User: The target is a stress-response A/B barrel domain-containing protein from Aspergillus.

Its sequence is: MPVYHIALFKLKSDADPKSVRQWQDLAHAMVGKVPGLLELQAGPPVELTAPMAKGYDMGVVVLVDYVETLATFFTHPSHDEVHELYMQVCEQGSTIGYDIEF

The starting binder is this nanobody: QVQLVESGGGLVQPGGSLRLSCVASGFTSSNFILNWFRQAPGKEREFVAGVISGDGRTYYADSVKGRFTVSRDDAKNTVYLQMNSLKPEDTGVYYCKRFDFDLYVGLWGQGTQVTVSS

This is the structural model for those sequences.
Amino acid sequence: MPVYHIALFKLKSDADPKSVRQWQDLAHAMVGKVPGLLELQAGPPVELTAPMAKGYDMGVVVLVDYVETLATFFTHPSHDEVHELYMQVCEQGSTIGYDIEF
Amino acid sequence: QVQLVESGGGLVQPGGSLRLSCVASGFTSSNFILNWFRQAPGKEREFVAGVISGDGRTYYADSVKGRFTVSRDDAKNTVYLQMNSLKPEDTGVYYCKRFDFDLYVGLWGQGTQVTVSS
Repeated sequence: MPVYHIALFKLKSDADPKSVRQWQDLAHAMVGKVPGLLELQAGPPVELTAPMAKGYDMGVVVLVDYVETLATFFTHPSHDEVHELYMQVCEQGSTIGYDIEF
Repeated sequence: QVQLVESGGGLVQPGGSLRLSCVASGFTSSNFILNWFRQAPGKEREFVAGVISGDGRTYYADSVKGRFTVSRDDAKNTVYLQMNSLKPEDTGVYYCKRFDFDLYVGLWGQGTQVTVSS
């Protein structure tokens, strides 16, 4: 059964915009490197509904073919580079994850 | 000071068995994924097997299904990889990788060599 992995992040107030773009770009680049990773989208809240984002600044939606692929996604070497940028630009301790199997 | 240490590697004949250990120290969370990877000379690290701590689900690469088993001893903060019916193509450095969901941190161990002689 496929899984959507949904994560919401708050950016640090002094986050470097170049590092945020690098974070998004490297995250997108994982598609094709992790077997069973079907799609990844990352972006800020849409302006129309941004008040509903409750102060979250970035959303990531990942589609994988099975829940086990998600475990591989988090531990894949390509994720290390993405995670390093996350540590630089995101507030720690506020990240929300919510996964849907369908 | 978080740390992962693999052990249990060695030289074994084809058809033999080894049990690898991945000992976690400095972690206080029980909410994690732990995967085993292996790397043969000149190749990239490849996924072997893993466990999701929450539901205890284990999962395996096709090349090792039925031969390898992941198990846990939570009192020792240890995850094991039981490797049976070993083949020369199983040769490589075996690494454990932990992703901790409470800390949102990933960590690699240093690796342990497994050699299956032919």

What is the site like?

Expert: It is mostly helical, running from target Val67 to Tyr86, with Thr95 on a loop nearby. Numbering is sequential along each chain, not an antibody scheme. All structures and outcomes here come from computation rather than experiment. The starting nanobody, our first lead, cannot be placed reliably on the target.

User: What happens with Lys97 to Leu, Phe101 to Tyr and Tyr104 to Ser in the nanobody's CDR3 loop?

Expert: The combination is predicted to be deleterious. Neither it nor the start has a dependable pose, so contacts cannot explain the difference.

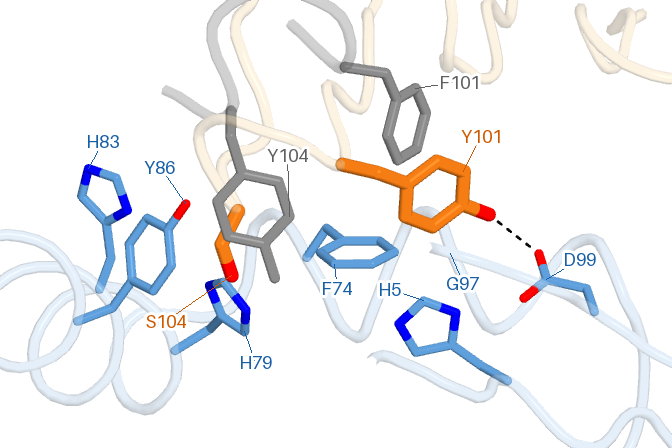
Tyr104 to Ser and Phe101 to Tyr, with old side chains gray, new ones orange, and target residues including Phe74, His83 and Tyr86 blue. The close-ups each come from a single predicted structure, whose polar contacts are dashed; the text follows the consensus of the predictions, so the two can differ.

User: And Ile33 to Leu, Arg57 to Tyr and Tyr104 to His, one in each CDR?

Expert: This design is also computed to be unfavorable. Its placement is again too uncertain to interpret, and the start remains the current lead.

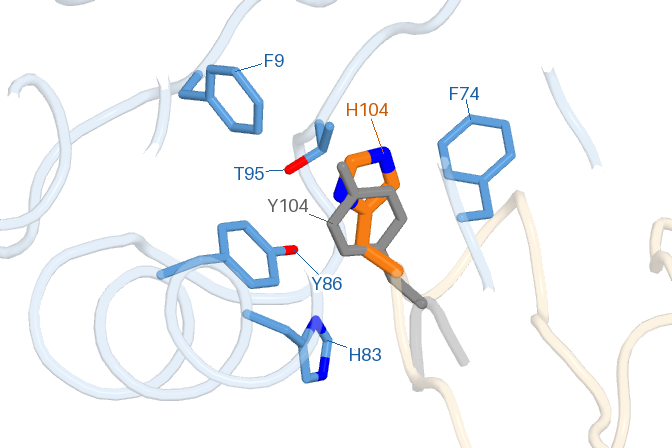
Tyr104 to His near target Phe74, His83 and Tyr86.

User: What about Asn35 to Ser alone, in CDR1?

Expert: That mutation is predicted to be beneficial and gives the new lead. A defined pose emerges, with binder Ser35 resting against target Thr75 and hydrogen bonding to it. Serine is shorter than asparagine, so it probably lets the target helix come close while still offering a polar partner.

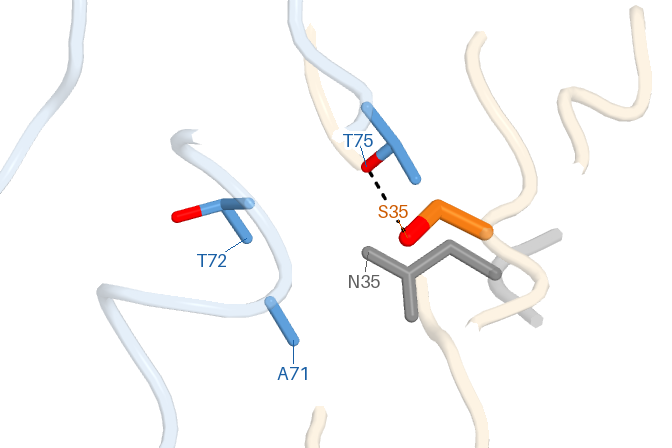
Asn35 to Ser beside target Ala71, Thr72 and Thr75.

User: How does Ile52 to Phe in CDR2 fare?

Expert: It is predicted to be neutral, so the current lead keeps Ile52. Isoleucine meets target Ala71, while the larger ring also reaches Val67 and Glu68. Covering more surface brings no evident gain here.

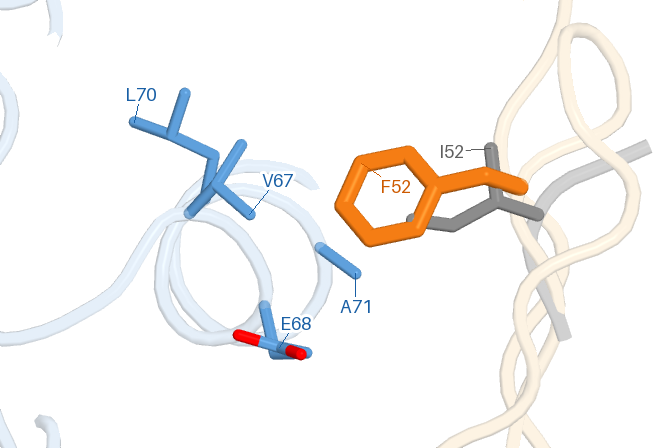
Ile52 to Phe near target Val67, Glu68 and Ala71.

User: Take Ser35 to Asn, Arg57 to Ser, Phe101 to Leu and Val105 to Glu together.

Expert: They are computed to be strongly unfavorable, and the pose becomes uncertain. In the current lead, Arg57 forms a salt bridge with target Glu68, Phe101 lies against target Phe74, and Val105 grazes target His83. Undoing Ser35 is a likely contributor, but the other mutations may share the cost.

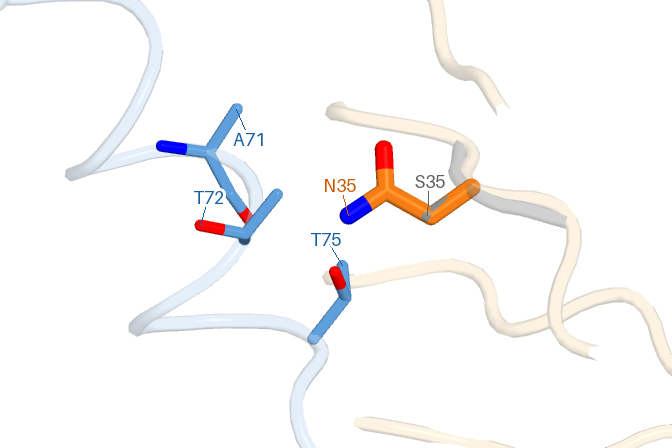
Ser35 to Asn, overlaid on the lead's pose, with target Ala71, Thr72 and Thr75.

User: What if Ser35 to Asn is paired with Tyr104 to Ser?

Expert: The pair is predicted to be deleterious, with no reliable placement. It removes both the serine that bonds to target Thr75 and a ring that leans on target His83 and Tyr86. The backbone hydrogen bond from binder position 104 to that histidine needs no ring, but whether it survives is unclear.

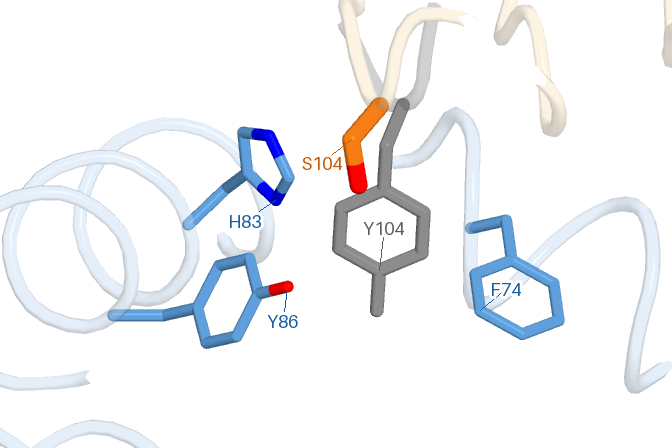
Tyr104 to Ser with target Phe74, His83 and Tyr86.

User: How about Lys97 to Tyr with Phe101 to Trp?

Expert: The computed effect is unfavorable, and the pose is no longer well defined. Binder Lys97 lies along target Thr75 and forms a salt bridge with target Asp80, which uncharged tyrosine cannot reproduce. Tryptophan may also be too bulky beside target Phe74, though the two effects cannot be separated.

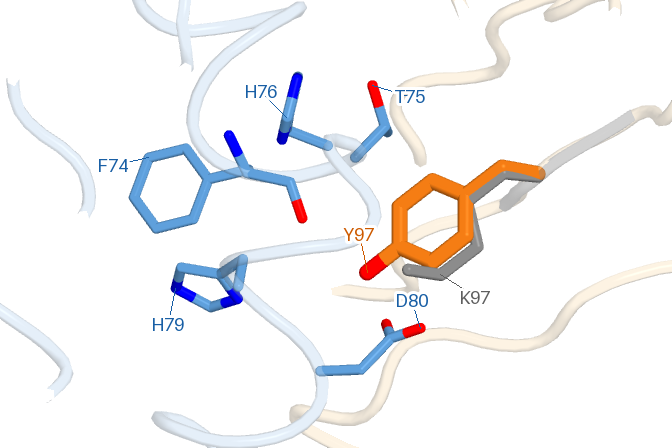
Lys97 to Tyr, overlaid on the lead's pose, near target Thr75, His79 and Asp80.

User: What do Ile33 to Leu, Ser35 to Arg, Arg57 to Ser and Val105 to Ile do?

Expert: They are predicted to be highly deleterious, leaving no trustworthy pose. The current lead's Ile33 nestles among target Ala71, Phe74 and Thr75, with binder Ser35 alongside. A long arginine could crowd that close fit, and serine at binder position 57 cannot keep the salt bridge to target Glu68.

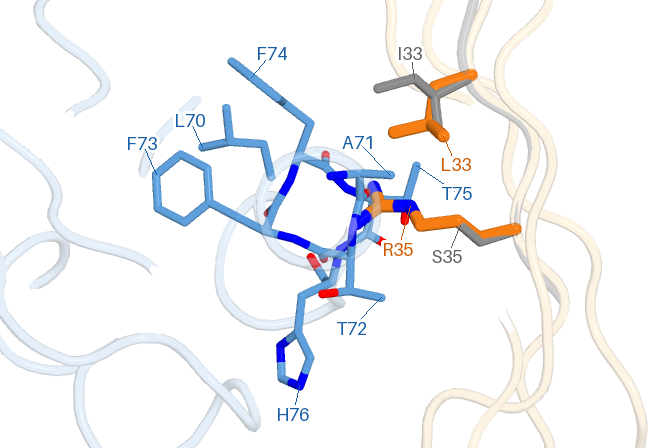
Ser35 to Arg and Ile33 to Leu, overlaid on the lead's pose, along target Leu70 to His76.

User: Consider Ile52 to Phe, Thr58 to Leu and Tyr59 to His in CDR2, with Val105 to Asp in CDR3.

Expert: This design is computed to be favorable, and all four mutations enter the current lead. Phe52 extends from target Ala71 to Glu68 and Leu70, while Leu58 brushes target Glu68, where threonine had no steady contact. His59 stays against target Glu68 but trades tyrosine's packing with target Ala71 and Thr72 for a hydrogen bond to Thr72. Asp105 turns a faint contact with target His83 into a hydrogen bond.

Elsewhere, binder Ser35 gains a bond to the backbone of target Ala71, and binder Trp108 stops packing against target Asp80. Since Phe52 alone is neutral, the new polar contacts may matter, but none is tested separately.

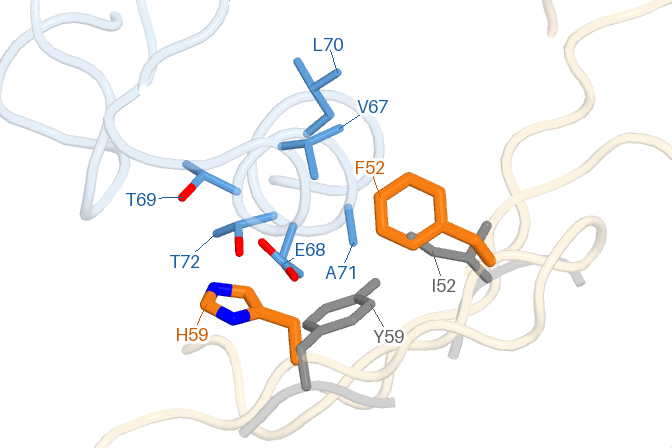
Tyr59 to His and Ile52 to Phe along target Val67 to Thr72.

User: What does Ile33 to Leu do by itself?

Expert: It is predicted to be strongly deleterious. Leucine keeps contact with target Ala71 and Phe74 but loses Thr75, and the return of binder Trp108 to target Asp80 does not compensate. These side chains are isomers, so the fit seems to depend on isoleucine's exact shape, not just its size.

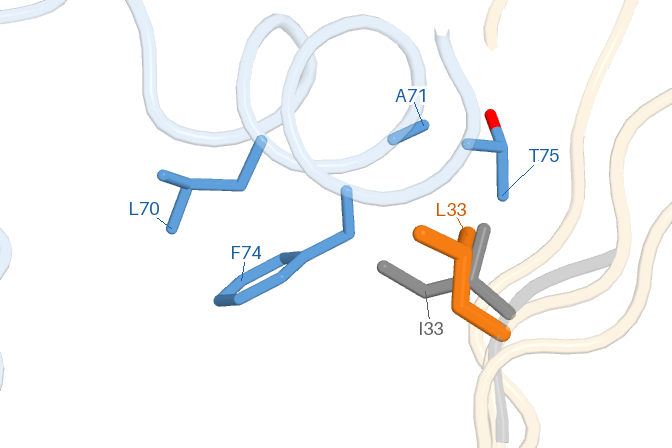
Ile33 to Leu among target Ala71, Phe74 and Thr75.

User: And Ser35 to Gly, Arg57 to Ala and Phe99 to Ser?

Expert: That set is computed to be very unfavorable, and the nanobody loses its settled position. It gives up the hydroxyl that bonds to target Ala71 and Thr75, the charge that pairs with target Glu68, and the CDR3 ring against target Phe74 and His79. The cost cannot be divided among these losses.

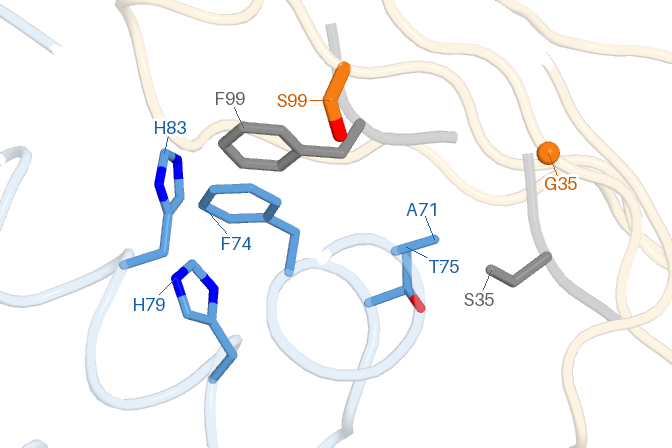
Phe99 to Ser and Ser35 to Gly near target Phe74, Thr75 and His79.

User: How does Phe52 to Gln with Asp105 to Phe compare?

Expert: It is predicted to be deleterious. Gln52 bonds to the backbone of target Val67 but gives up the ring's packing against target Glu68, Leu70 and Ala71. Phe105 only skims target His83, where aspartate makes a hydrogen bond. The new bond apparently does not repay the combined losses.

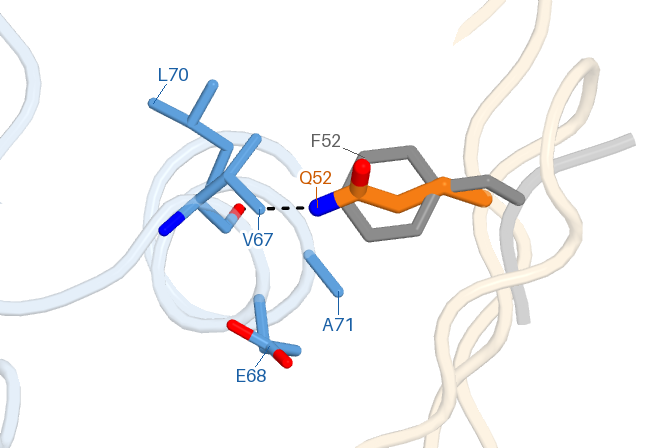
Phe52 to Gln near target Val67, Glu68, Leu70 and Ala71.

User: What about Phe52 to Val and Tyr104 to Val?

Expert: Together they are computed to be unfavorable. Val52 hardly reaches target Ala71, and binder His59 loses its bond to target Thr72. The current lead's Tyr104 lies against target Phe9, His83, Tyr86 and Thr95, whereas valine keeps only Tyr86 and the backbone bond to His83. Valine may be too short at one or both positions.

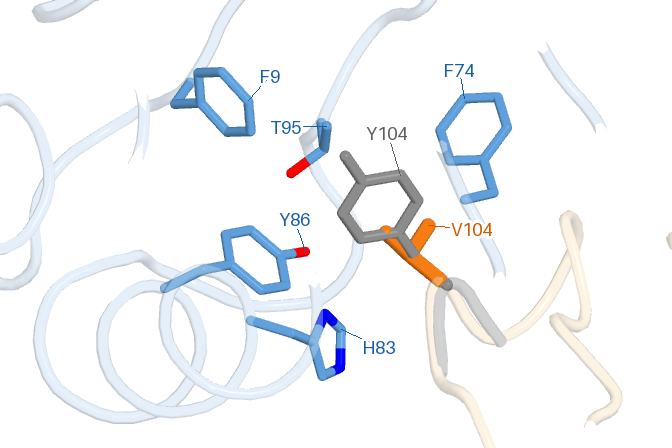
Tyr104 to Val among target Phe9, His83, Tyr86 and Thr95.

User: And Ser35 to Glu on its own?

Expert: This mutation is predicted to be highly deleterious. Glutamate still bonds to target Thr75 and touches Ala71, but the bond to that alanine's backbone disappears. Binder Ile33 also loses target Thr75, and framework residues Phe37 and Arg45 lose target His76 and Pro77, respectively. The longer, charged side chain seems to wedge the surfaces apart.

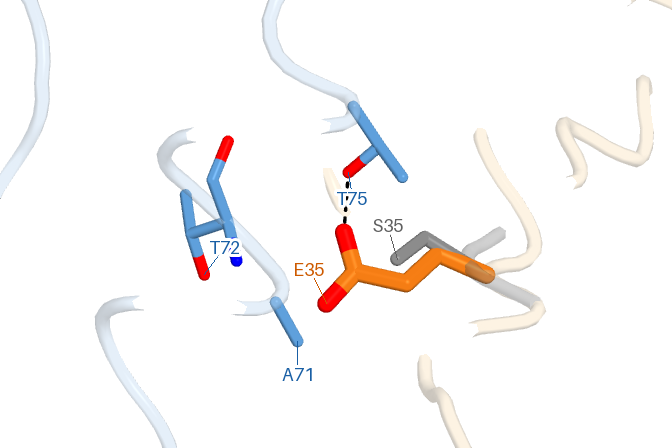
Ser35 to Glu beside target Ala71, Thr72 and Thr75.

User: What follows from Ile33 to Val, Arg57 to Ile, His59 to Thr and Phe99 to Pro?

Expert: A large deleterious effect is predicted, with an uncertain pose. Valine and threonine may fall short of the target helix around Thr72 and Thr75, and isoleucine has no charge for target Glu68. Proline removes the ring beside target Phe74 and may distort CDR3. No single cause can be assigned.

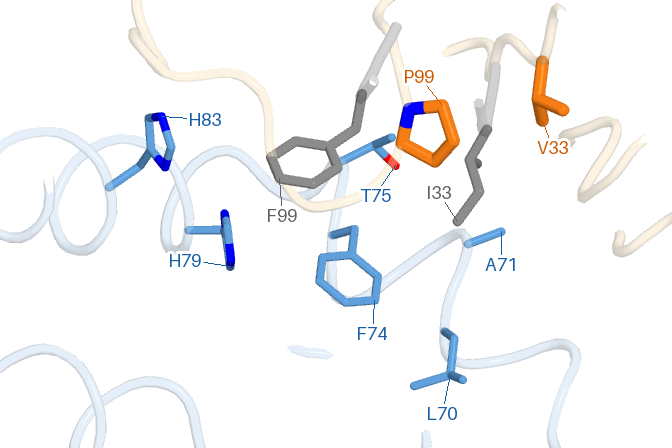
Ile33 to Val and Phe99 to Pro, overlaid on the lead's pose, near target Ala71, Phe74, Thr75 and His79.

User: What happens with just Tyr104 to Phe?

Expert: It is predicted to be neutral, and the current lead keeps tyrosine. Phenylalanine retains the backbone bond to target His83 and the packing with His83, Tyr86 and Thr95. Contact with target Phe9 goes, as does the bond from binder Ser35 to target Ala71, so those contacts and tyrosine's hydroxyl appear dispensable.

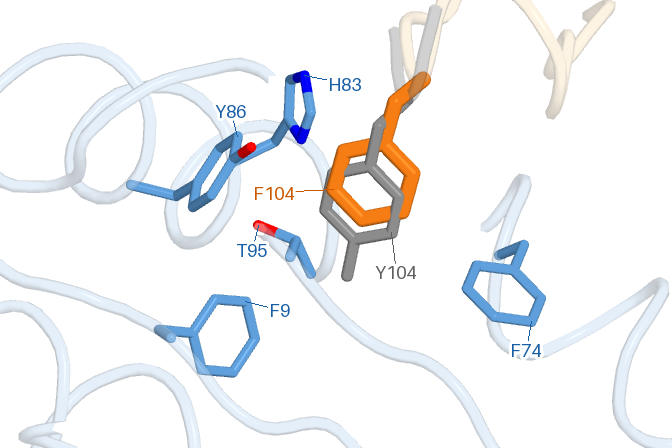
Tyr104 to Phe with target Phe9, His83, Tyr86 and Thr95.

User: Take Gly54 to Ser, Arg57 to Leu and Tyr104 to Leu.

Expert: The combination is predicted to be beneficial and becomes the current lead. Position 54 in CDR2 has no steady target contact either way. Leu57 stays against target Glu68 but loses the salt bridge and the contact with target Val67. Leu104 keeps the backbone bond to target His83 and packs only against target Thr95. The contacts do not explain the gain, though they suggest that neither this salt bridge nor a ring at binder position 104 is essential.

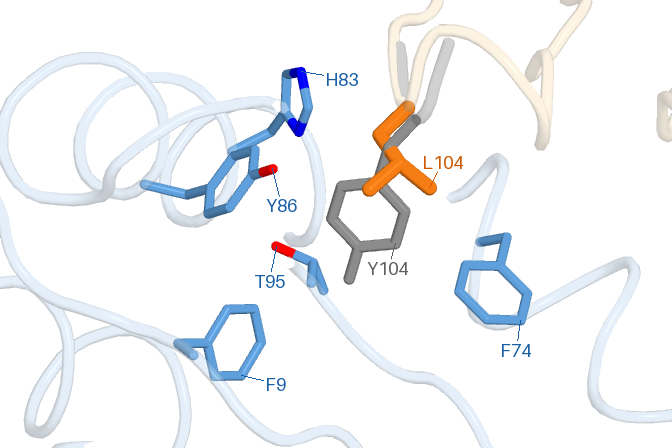
Tyr104 to Leu near target Phe9, His83, Tyr86 and Thr95.

User: How about Asp55 to Ser in CDR2 with Phe101 to Leu?

Expert: The pair is computed to be favorable, and both mutations join the current lead. Neither residue at binder position 55 steadily touches the target, and Leu101 rests on target Phe74 as phenylalanine does. Binder Ser35 loses its bond to the backbone of target Ala71, and binder Asp105 its bond to target His83. The reason for the improvement is not visible in these contacts.

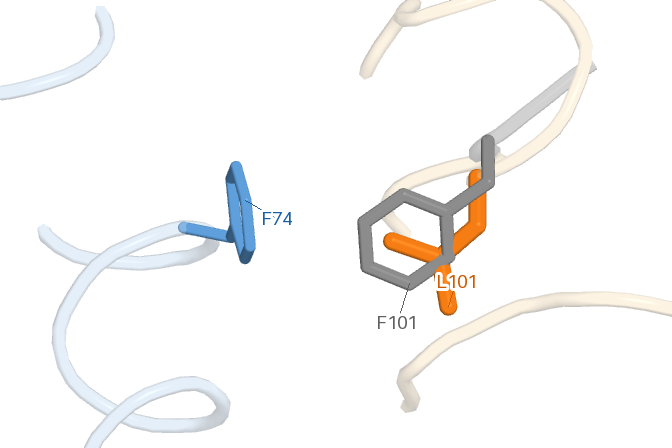
Phe101 to Leu beside target Phe74.

User: What do Leu57 to Arg, Leu58 to Ile, His59 to Tyr and Asp105 to Tyr do?

Expert: They are predicted to be strongly deleterious. Arg57 restores the salt bridge to target Glu68, while Ile58 loses a faint contact with that residue. Tyr59 stays on target Glu68 and adds Ala71 but gives up the hydrogen bond to target Thr72. Binder position 105 only grazes target His83 before and after. The lost histidine bond is a plausible contributor, though it is not isolated.

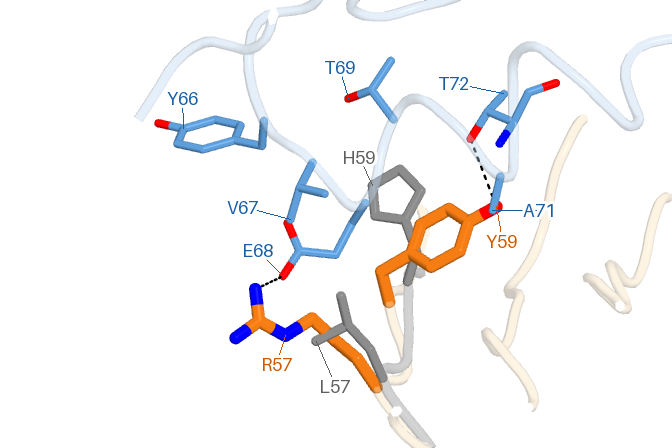
His59 to Tyr and Leu57 to Arg near target Glu68, Ala71 and Thr72.

User: Which design is best overall?

Expert: It is the current lead, which carries Asn35 to Ser, Ile52 to Phe, Gly54 to Ser, Asp55 to Ser, Arg57 to Leu, Thr58 to Leu, Tyr59 to His, Phe101 to Leu, Tyr104 to Leu and Val105 to Asp. It is computed to be far more favorable than the start, with a confidently predicted interface.

Its sequence is: QVQLVESGGGLVQPGGSLRLSCVASGFTSSNFILSWFRQAPGKEREFVAGVFSSSGLLHYADSVKGRFTVSRDDAKNTVYLQMNSLKPEDTGVYYCKRFDLDLLDGLWGQGTQVTVSS

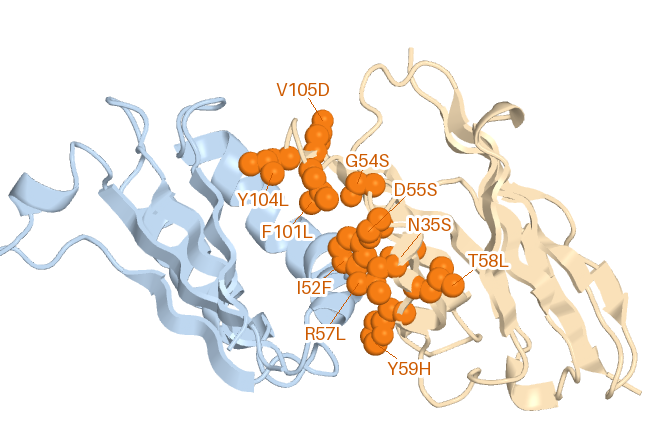
The whole final complex, with the target pale blue, the binder pale orange, and side chains that differ from the start as orange spheres.

User: What does this target want from a binder?

Expert: The predictions favor a close fit around target Ala71, Phe74 and Thr75, made by isoleucine at binder position 33 and a small, polar serine at 35. Single mutations support these two choices most directly. Nearby, binder Lys97 pairs with target Asp80 and binder Phe99 covers target Phe74, His79 and His83. The nanobody's unvaried framework residues Phe37, Arg45, Phe47 and Trp108 add contacts between target Thr72 and Asp80.

Evidence at the edges comes mostly from combined mutations. It favors a sizeable hydrophobic side chain at binder position 52, a histidine at 59 that bonds to target Thr72, and leucines at binder positions 57, 101 and 104, the last keeping its backbone bond to target His83.

The predictions argue against leucine at binder position 33 and larger side chains at 35, and less directly against removing the charge at 97 or the ring at 99. They also give no reason to chase contacts for their own sake, since the best design does without the salt bridge to target Glu68.